# Editing a minibinder against a YopX protein domain-containing protein from Kurthia

Target sequence: MFKIEFIEEGISIRKIILKNLKTCTEEICFDHTMLLSFRNFRFMEIGETYCCKLFLSGKVTADGETYRFNRYVSIGTQHFCEIVNFKGDIYYIEDFHMKNHCKFIRFHVERKDLIQVGEIIHPILSE

Starting minibinder: MSKLEDIRRSYEFYFKHFFQRLKQKLEEIASSSSGSEKEELIEDLIRFIIRFIIKMIIHLIIALLKIAAQ

Co-folded model of the target and the binder:
């Protein structure tokens, strides 16, 4: 569950600041849903809370933060690895990062993107 | 962030996931055992690509209209 702290409108993306109410982690992420898409995240309002899933773009590196592998998961038609940091924050990365990894991955985060808010899955993932 | 960077980052996100889905569809075609199943999968792939291209064109047009309205 995340509280929406801030929304900055851009041309094609929105910058969203979320607060994870369980871990108190503050997240800077991006909403890439198109305005004319039937399924979008434009219903989010500052001060309201939602169940959000955050996708991480980045690289597996030795100097990255440590995450525990939790499970493989499908979101829409695409496959991800669910990973968790030491605080309990849950994130999603591309499944190819976890080839024969046992339990942990070192990952350097470059960007966080919203891929699901409540029941609404980002349209690009549902094709 | 600049307007061009905004559009670039949006396109980067869409193309990343488009190519992941495209790879899945190509693998499905490669693994199909029958000509009629393979033909149906190829038609599905073509429709998927066309829809994506149309979506990206519309996305760009909307972005340009927003810039022009400022």
């Amino acid at each position: 569950m995340f509280k929406i702290e801030f929304i900055e409108e851009g041309i094609s993306i929105r910058k969203i600041i979320l607060k994870n109410l369980k871990t108190c982690t503050e997240e800077i992420c991006f909403d890439h849903t198109m305005l004319l898409s039937f399924r979008n995240f434009r219903f989010m309002e500052i001060g309201e809370t939602y169940c959000c899933k955050l996708f991480l773009s980045g690289k597996v590196t030795a100097d990255g933060e440590t995450y525990r592998f939790n499970r493989y998961v499908s979101i829409g038609t695409q496959h991800f690895c669910e990973i968790v940091n030491f605080k309990g924050d849950i994130y999603y990365i591309e499944d190819f990062h976890m080839k024969n990894h046992c339990k942990f991955i070192r990952f350097h985060v470059e960007r966080k993107d919203l891929i699901q808010v409540g029941e609404i899955i980002h349209p690009i993932l549902s094709e | 962030m600049s307007k061009l960077e905004d559009i670039r980052r949006s396109y980067e996100f869409y193309f990343k996931h488009f190519f992941q889905r495209l790879k899945q569809k190509l693998e499905e075609i490669a693994s199909s055992s029958s000509g009629s199943e393979k033909e149906e999968l190829i038609e599905d792939l073509i429709r998927f690509i066309i829809r994506f291209i149309i979506k990206m064109i519309i996305h760009l047009i909307i972005a340009l209209l927003k810039i022009a309205a400022q």

All structures and binding effects described here were computed, and none was measured by experiment.

1. F48W, in the binder's second helix, yielded a variant predicted to bind about as well as the parent sequence. Phe48 had rested against target Glu127. Tryptophan kept that contact and added a hydrogen bond to the Glu127 backbone, but binder Arg21 stopped packing there, possibly offsetting the gain. The edit was not kept.

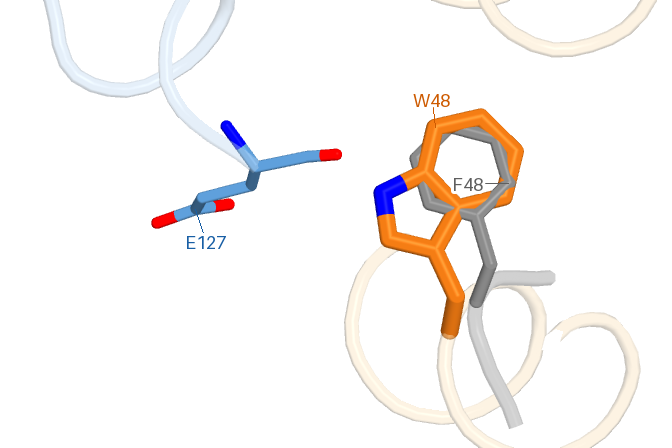
F48W beside target Glu127, with the old side chain gray, the new one orange and target residues blue. These views use one predicted model apiece and draw its polar contacts as dashes; some don't hold up in repeat predictions, and the text doesn't count them.

2. Q20R in the first helix and Q70K at the C-terminus together had no appreciable effect on predicted binding. Gln20 had only grazed target Gln78 and Glu94. Arginine hydrogen-bonded to Gln78 and the His79 backbone, packed against Phe80 and Glu94, and formed a salt bridge with Asp95. Binder Lys70 settled closer against target Ile11. These additions brought no evident benefit, and the parent sequence stood.

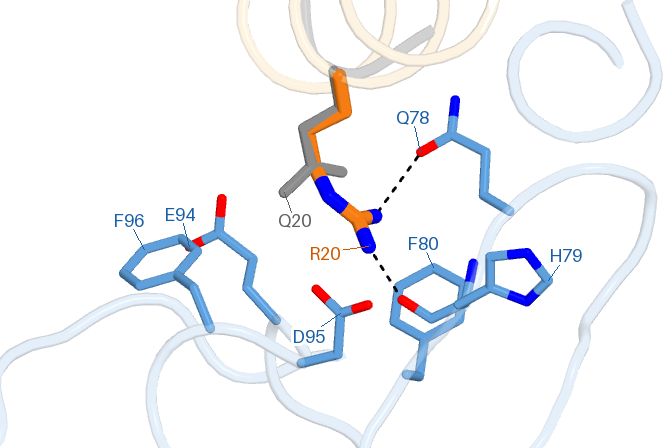
Q20R with target Gln78, His79, Phe80, Glu94, Asp95 and Phe96.

3. F13Y and H17S, both in the first helix, severely impaired predicted binding. Phe13 had nestled among target His32, Asp113, Ile115, His122 and Ile124, whereas tyrosine retained only His32 and Asp113. His17 had lain against target Phe55, Phe80, Ile124 and Leu125 and hydrogen-bonded to Gln78, whereas serine reached only Ile124. Either loss of nonpolar contact could have been responsible, and both edits were discarded.

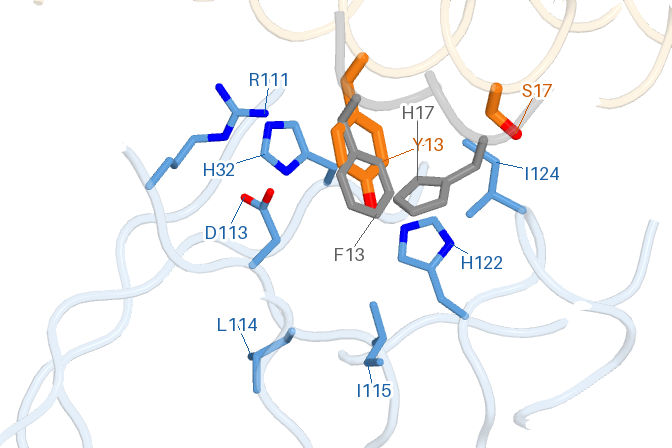
F13Y and H17S with target His32, Arg111, Asp113, Ile115, His122 and Ile124.

4. With F13N in the first helix and K66R in the second, predicted binding was far weaker than for the parent sequence. The variant could not be placed reliably on the target, so its contacts were unknown. A small polar amide was probably a poor substitute for the Phe13 ring, although replacing Lys66, which had hydrogen-bonded to the backbone of target Ile11, may also have mattered. Neither edit was retained.

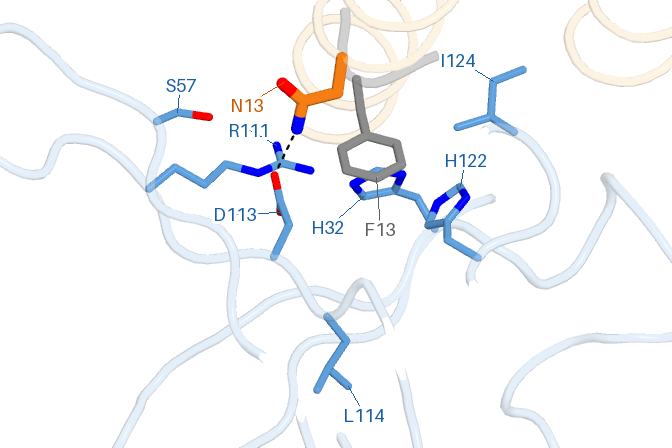
F13N with target His32, Ser57, Arg111, Asp113, His122 and Ile124.

5. H17Y and A63R, one in each helix, yielded a much looser predicted binder. Tyr17 still packed against target Phe80, Ile124 and Leu125, but lost Phe55 and traded the hydrogen bonds with Gln78 for one with Glu94. Arg63, like alanine, scarcely reached target Ile11. Binder Lys3 and Asp6 also lost contacts with Ile11, suggesting that either bulkier residue might have shifted the binder. The pair was dropped.

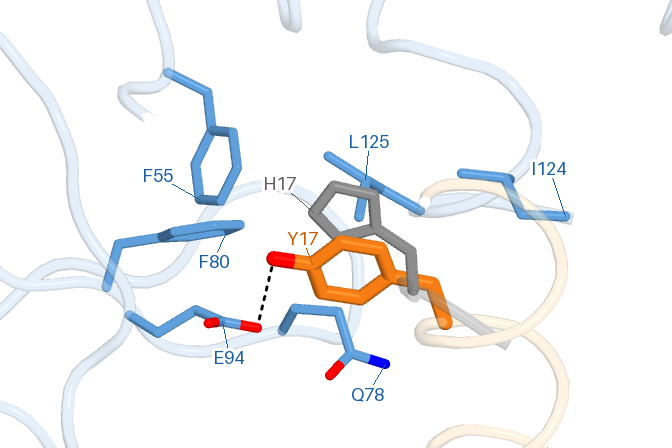
H17Y with target Phe55, Gln78, Phe80, Glu94, Ile124 and Leu125.

6. Y14N in the first helix and H59R in the second greatly weakened predicted binding. Tyr14 had packed against target His32, Met34, His122 and Ile124 and hydrogen-bonded to the His32 backbone, while asparagine made only glancing contacts. Arg59 exchanged histidine's packing on target Ser12 and Met34 for hydrogen bonds to their backbones and that of His32. These polar links apparently could not replace the lost packing, and the parent sequence remained.

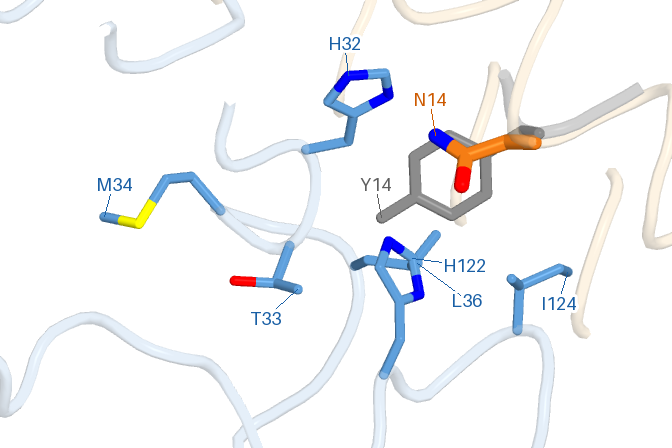
Y14N with target His32, Thr33, Met34, Leu36, His122 and Ile124.

7. D6V, near the start of the first helix, was predicted to impair binding severely. Asp6 had gripped the target loop of Ile11, Ser12 and Ile13 through packing and hydrogen bonds, many of them to the loop's backbone. Valine, whose side chain cannot hydrogen-bond, merely touched Ile13. This single edit pointed to the aspartate as an anchor and was rejected.

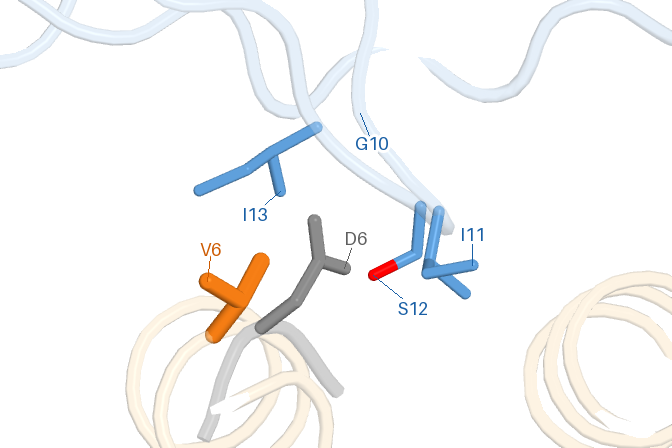
D6V with target Gly10, Ile11, Ser12 and Ile13.

8. With F18V in the first helix, predicted binding was about the same as for the parent sequence. Phe18 had only brushed target Ile124, and valine packed against it. The ring therefore seemed dispensable, but the smaller side chain offered no advantage and was not adopted.

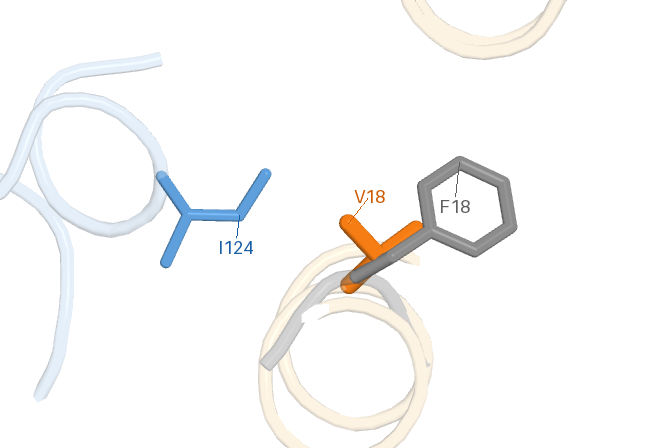
F18V beside target Ile124.

9. K3M and R21V, both in the first helix, yielded a looser predicted binder. Met3 packed on target Ile11 as lysine had. Arg21 had lain against target Thr77 and Glu127, hydrogen-bonding to the former and to the backbone of the latter, but valine held no lasting contact. The lost reach at position 21 was the likelier cause, though it was not tested alone. Both edits were set aside.

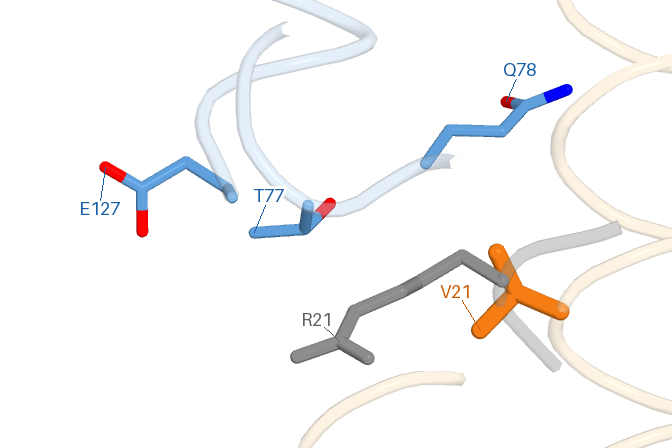
R21V with target Thr77, Gln78 and Glu127.

10. R21H in the first helix and M56A in the second sharply weakened predicted binding. His21 preserved arginine's contacts with target Thr77 but not with Glu127. Ala56 gave up methionine's faint contact with target Met34. These modest losses did not fully explain so large a decline, and the parent sequence was unchanged.

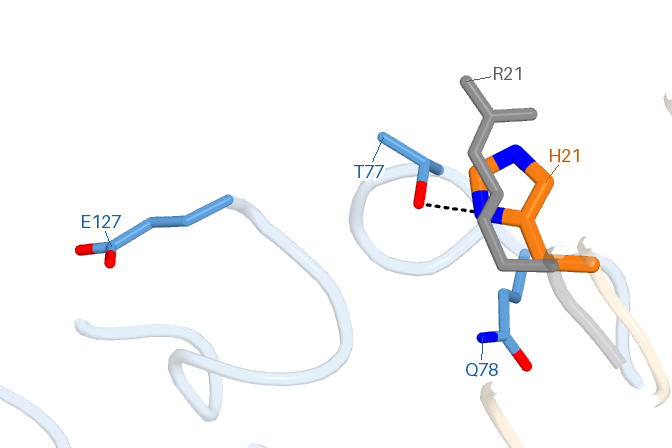
R21H with target Thr77, Gln78 and Glu127.

11. R9D in the first helix and M56V in the second greatly impaired predicted binding. Asp9 turned a like-charge encounter with target Arg111 into a salt bridge, normally a favorable exchange. However, Val56 made no persistent target contact, and binder Asp6 lost part of its hold on target Ile11 and Ser12. Since variant 10 also lacked Met56, that residue may have supported the binder's own structure. Neither edit was kept.

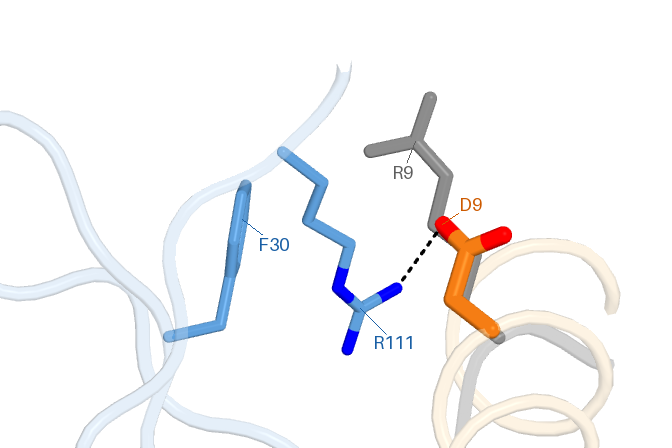
R9D with target Phe30 and Arg111.

12. With F13S in the first helix and F52M in the second, predicted binding was much weaker than for the parent sequence, and no dependable bound arrangement emerged. Both phenylalanines had packed against target Ile124, so the variant removed aromatic surface from a shared site. The outcome echoed the other Phe13 replacements without isolating that position, and the pair was discarded.

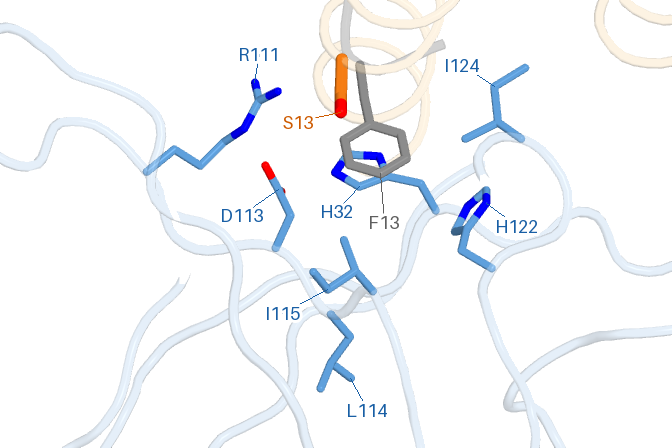
F13S, laid onto the parent sequence's pose, with target His32, Arg111, Asp113, Ile115, His122 and Ile124.

13. S10T and E12D, both in the first helix, yielded a looser predicted binder. Thr10 hydrogen-bonded to target Ser12, which serine had hardly touched. Asp12, one methylene shorter than glutamate, lost the salt bridge to target Arg111. That shortfall plausibly contributed, although the threonine could not be cleared of a role. The parent sequence stood.

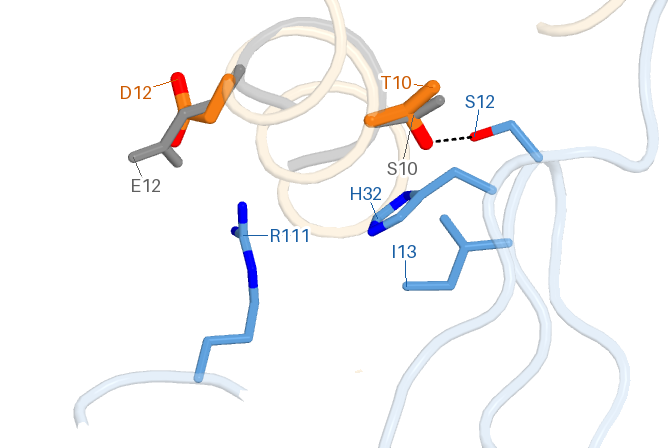
S10T and E12D with target Ser12, Ile13, His32 and Arg111.

14. S10E, in the first helix, greatly weakened predicted binding. Where serine had made only light contact, glutamate hydrogen-bonded to target Ser12 and packed against Ile13 and His32. Meanwhile binder Asp6 lost its packing and hydrogen bond with target Ile11. The larger, charged side chain may have crowded or repelled that anchor, and it was rejected.

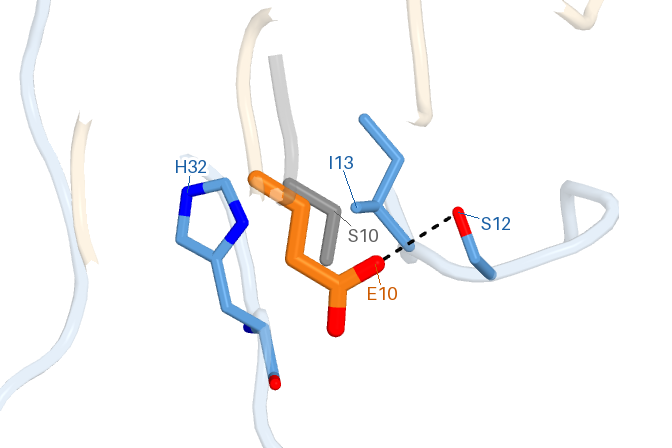
S10E with target Ser12, Ile13 and His32.

15. Q20N, in the first helix, improved predicted binding. Gln20 had only skirted target Gln78 and Glu94, whereas the shorter asparagine hydrogen-bonded to Glu94. Binder His59 also moved from target Met34 to Leu35. Given the neutral result with arginine in variant 2, a well-placed amide seemed more useful here than a long reach. This variant became the parent sequence.

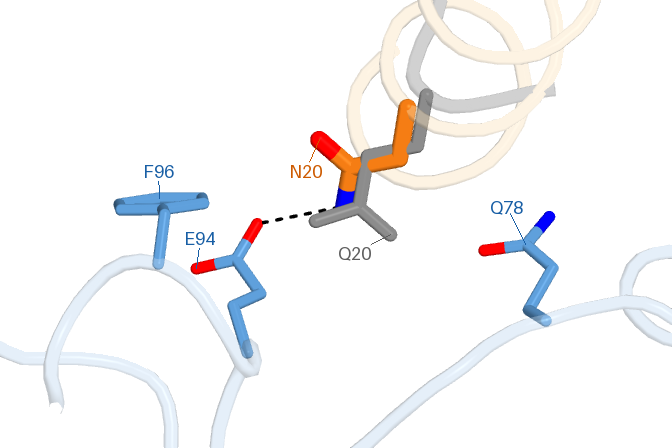
Q20N with target Gln78, Glu94 and Phe96.

16. With A63I in the second helix, predicted binding was about the same as for the new parent sequence. Alanine had been in marginal contact with target Ile11, and isoleucine packed against Ser12. Extra nonpolar bulk beside this small polar residue apparently added little, and the edit was not carried forward.

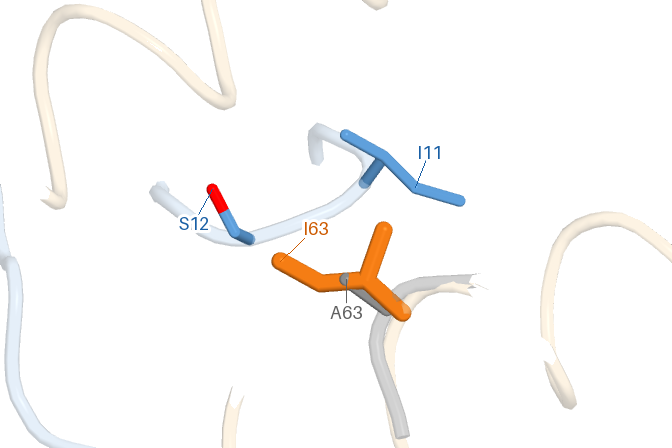
A63I with target Ile11 and Ser12.

17. Y14F and H17M, both in the first helix, yielded a tighter predicted binder. Phe14 gave up tyrosine's hydrogen bond to the target His32 backbone, kept its packing on His32, His122 and Ile124, and added Leu36. Met17 retained target Phe55, Phe80, Ile124 and Leu125, packed against Gln78 and preserved the hydrogen bond from its own backbone to Gln78. Less polar side chains of similar size probably suited this largely hydrophobic surface, though their separate contributions were unknown. Both edits were kept.

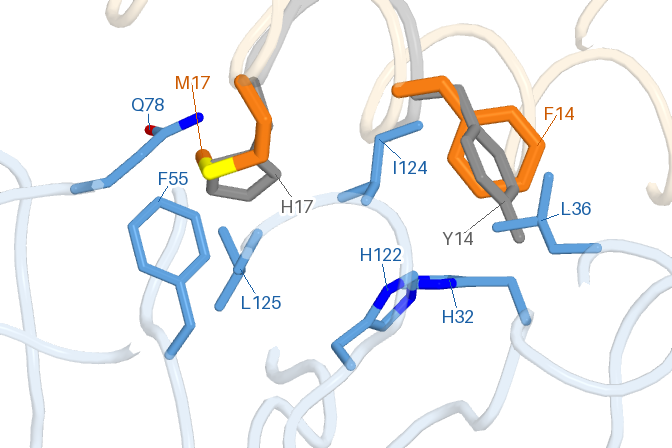
Y14F and H17M with target His32, Leu36, Phe55, Gln78, His122, Ile124 and Leu125.

The best design combined Y14F, H17M and Q20N. It had a confidently modelled interface and was predicted to bind far better than the starting minibinder.

Final sequence: MSKLEDIRRSYEFFFKMFFNRLKQKLEEIASSSSGSEKEELIEDLIRFIIRFIIKMIIHLIIALLKIAAQ

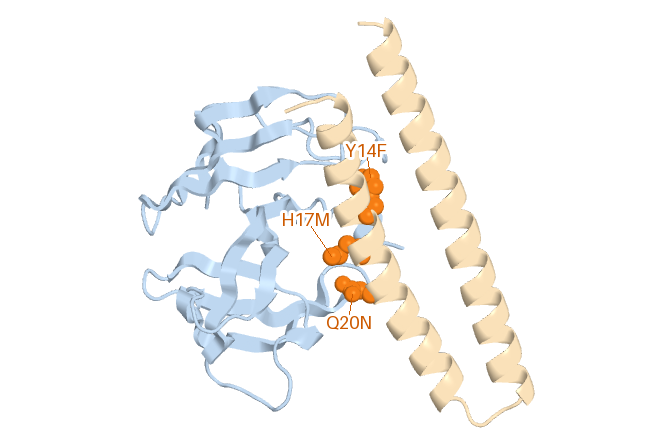
The final complex, with the target pale blue, the binder pale orange and the side chains that differ from the start as orange spheres.

For this target, the predictions favor a nonpolar center on the binder's first helix. Phe13, Phe14 and Met17 converged on target Ile124 and together covered His32, Phe55, Phe80, Ile115, His122 and Leu125, with binder Phe52 alongside. Around that center, the predictions favor polar side chains of the right length: Asp6 for the target's Ile11 to Ile13 loop, Asn20 for Glu94 and, less certainly, Glu12 for Arg111 and Arg21 for Thr77 and Glu127.

The predictions argue against valine at binder position 6 and glutamate at 10. Paired edits also counsel against small polar residues at 13, 14 or 17, tyrosine at 13 or 17, and a shorter side chain at 56. Added contacts at 18, 48 and 63 brought no predicted gain, so a new contact is best judged by what it displaces as well as by what it adds.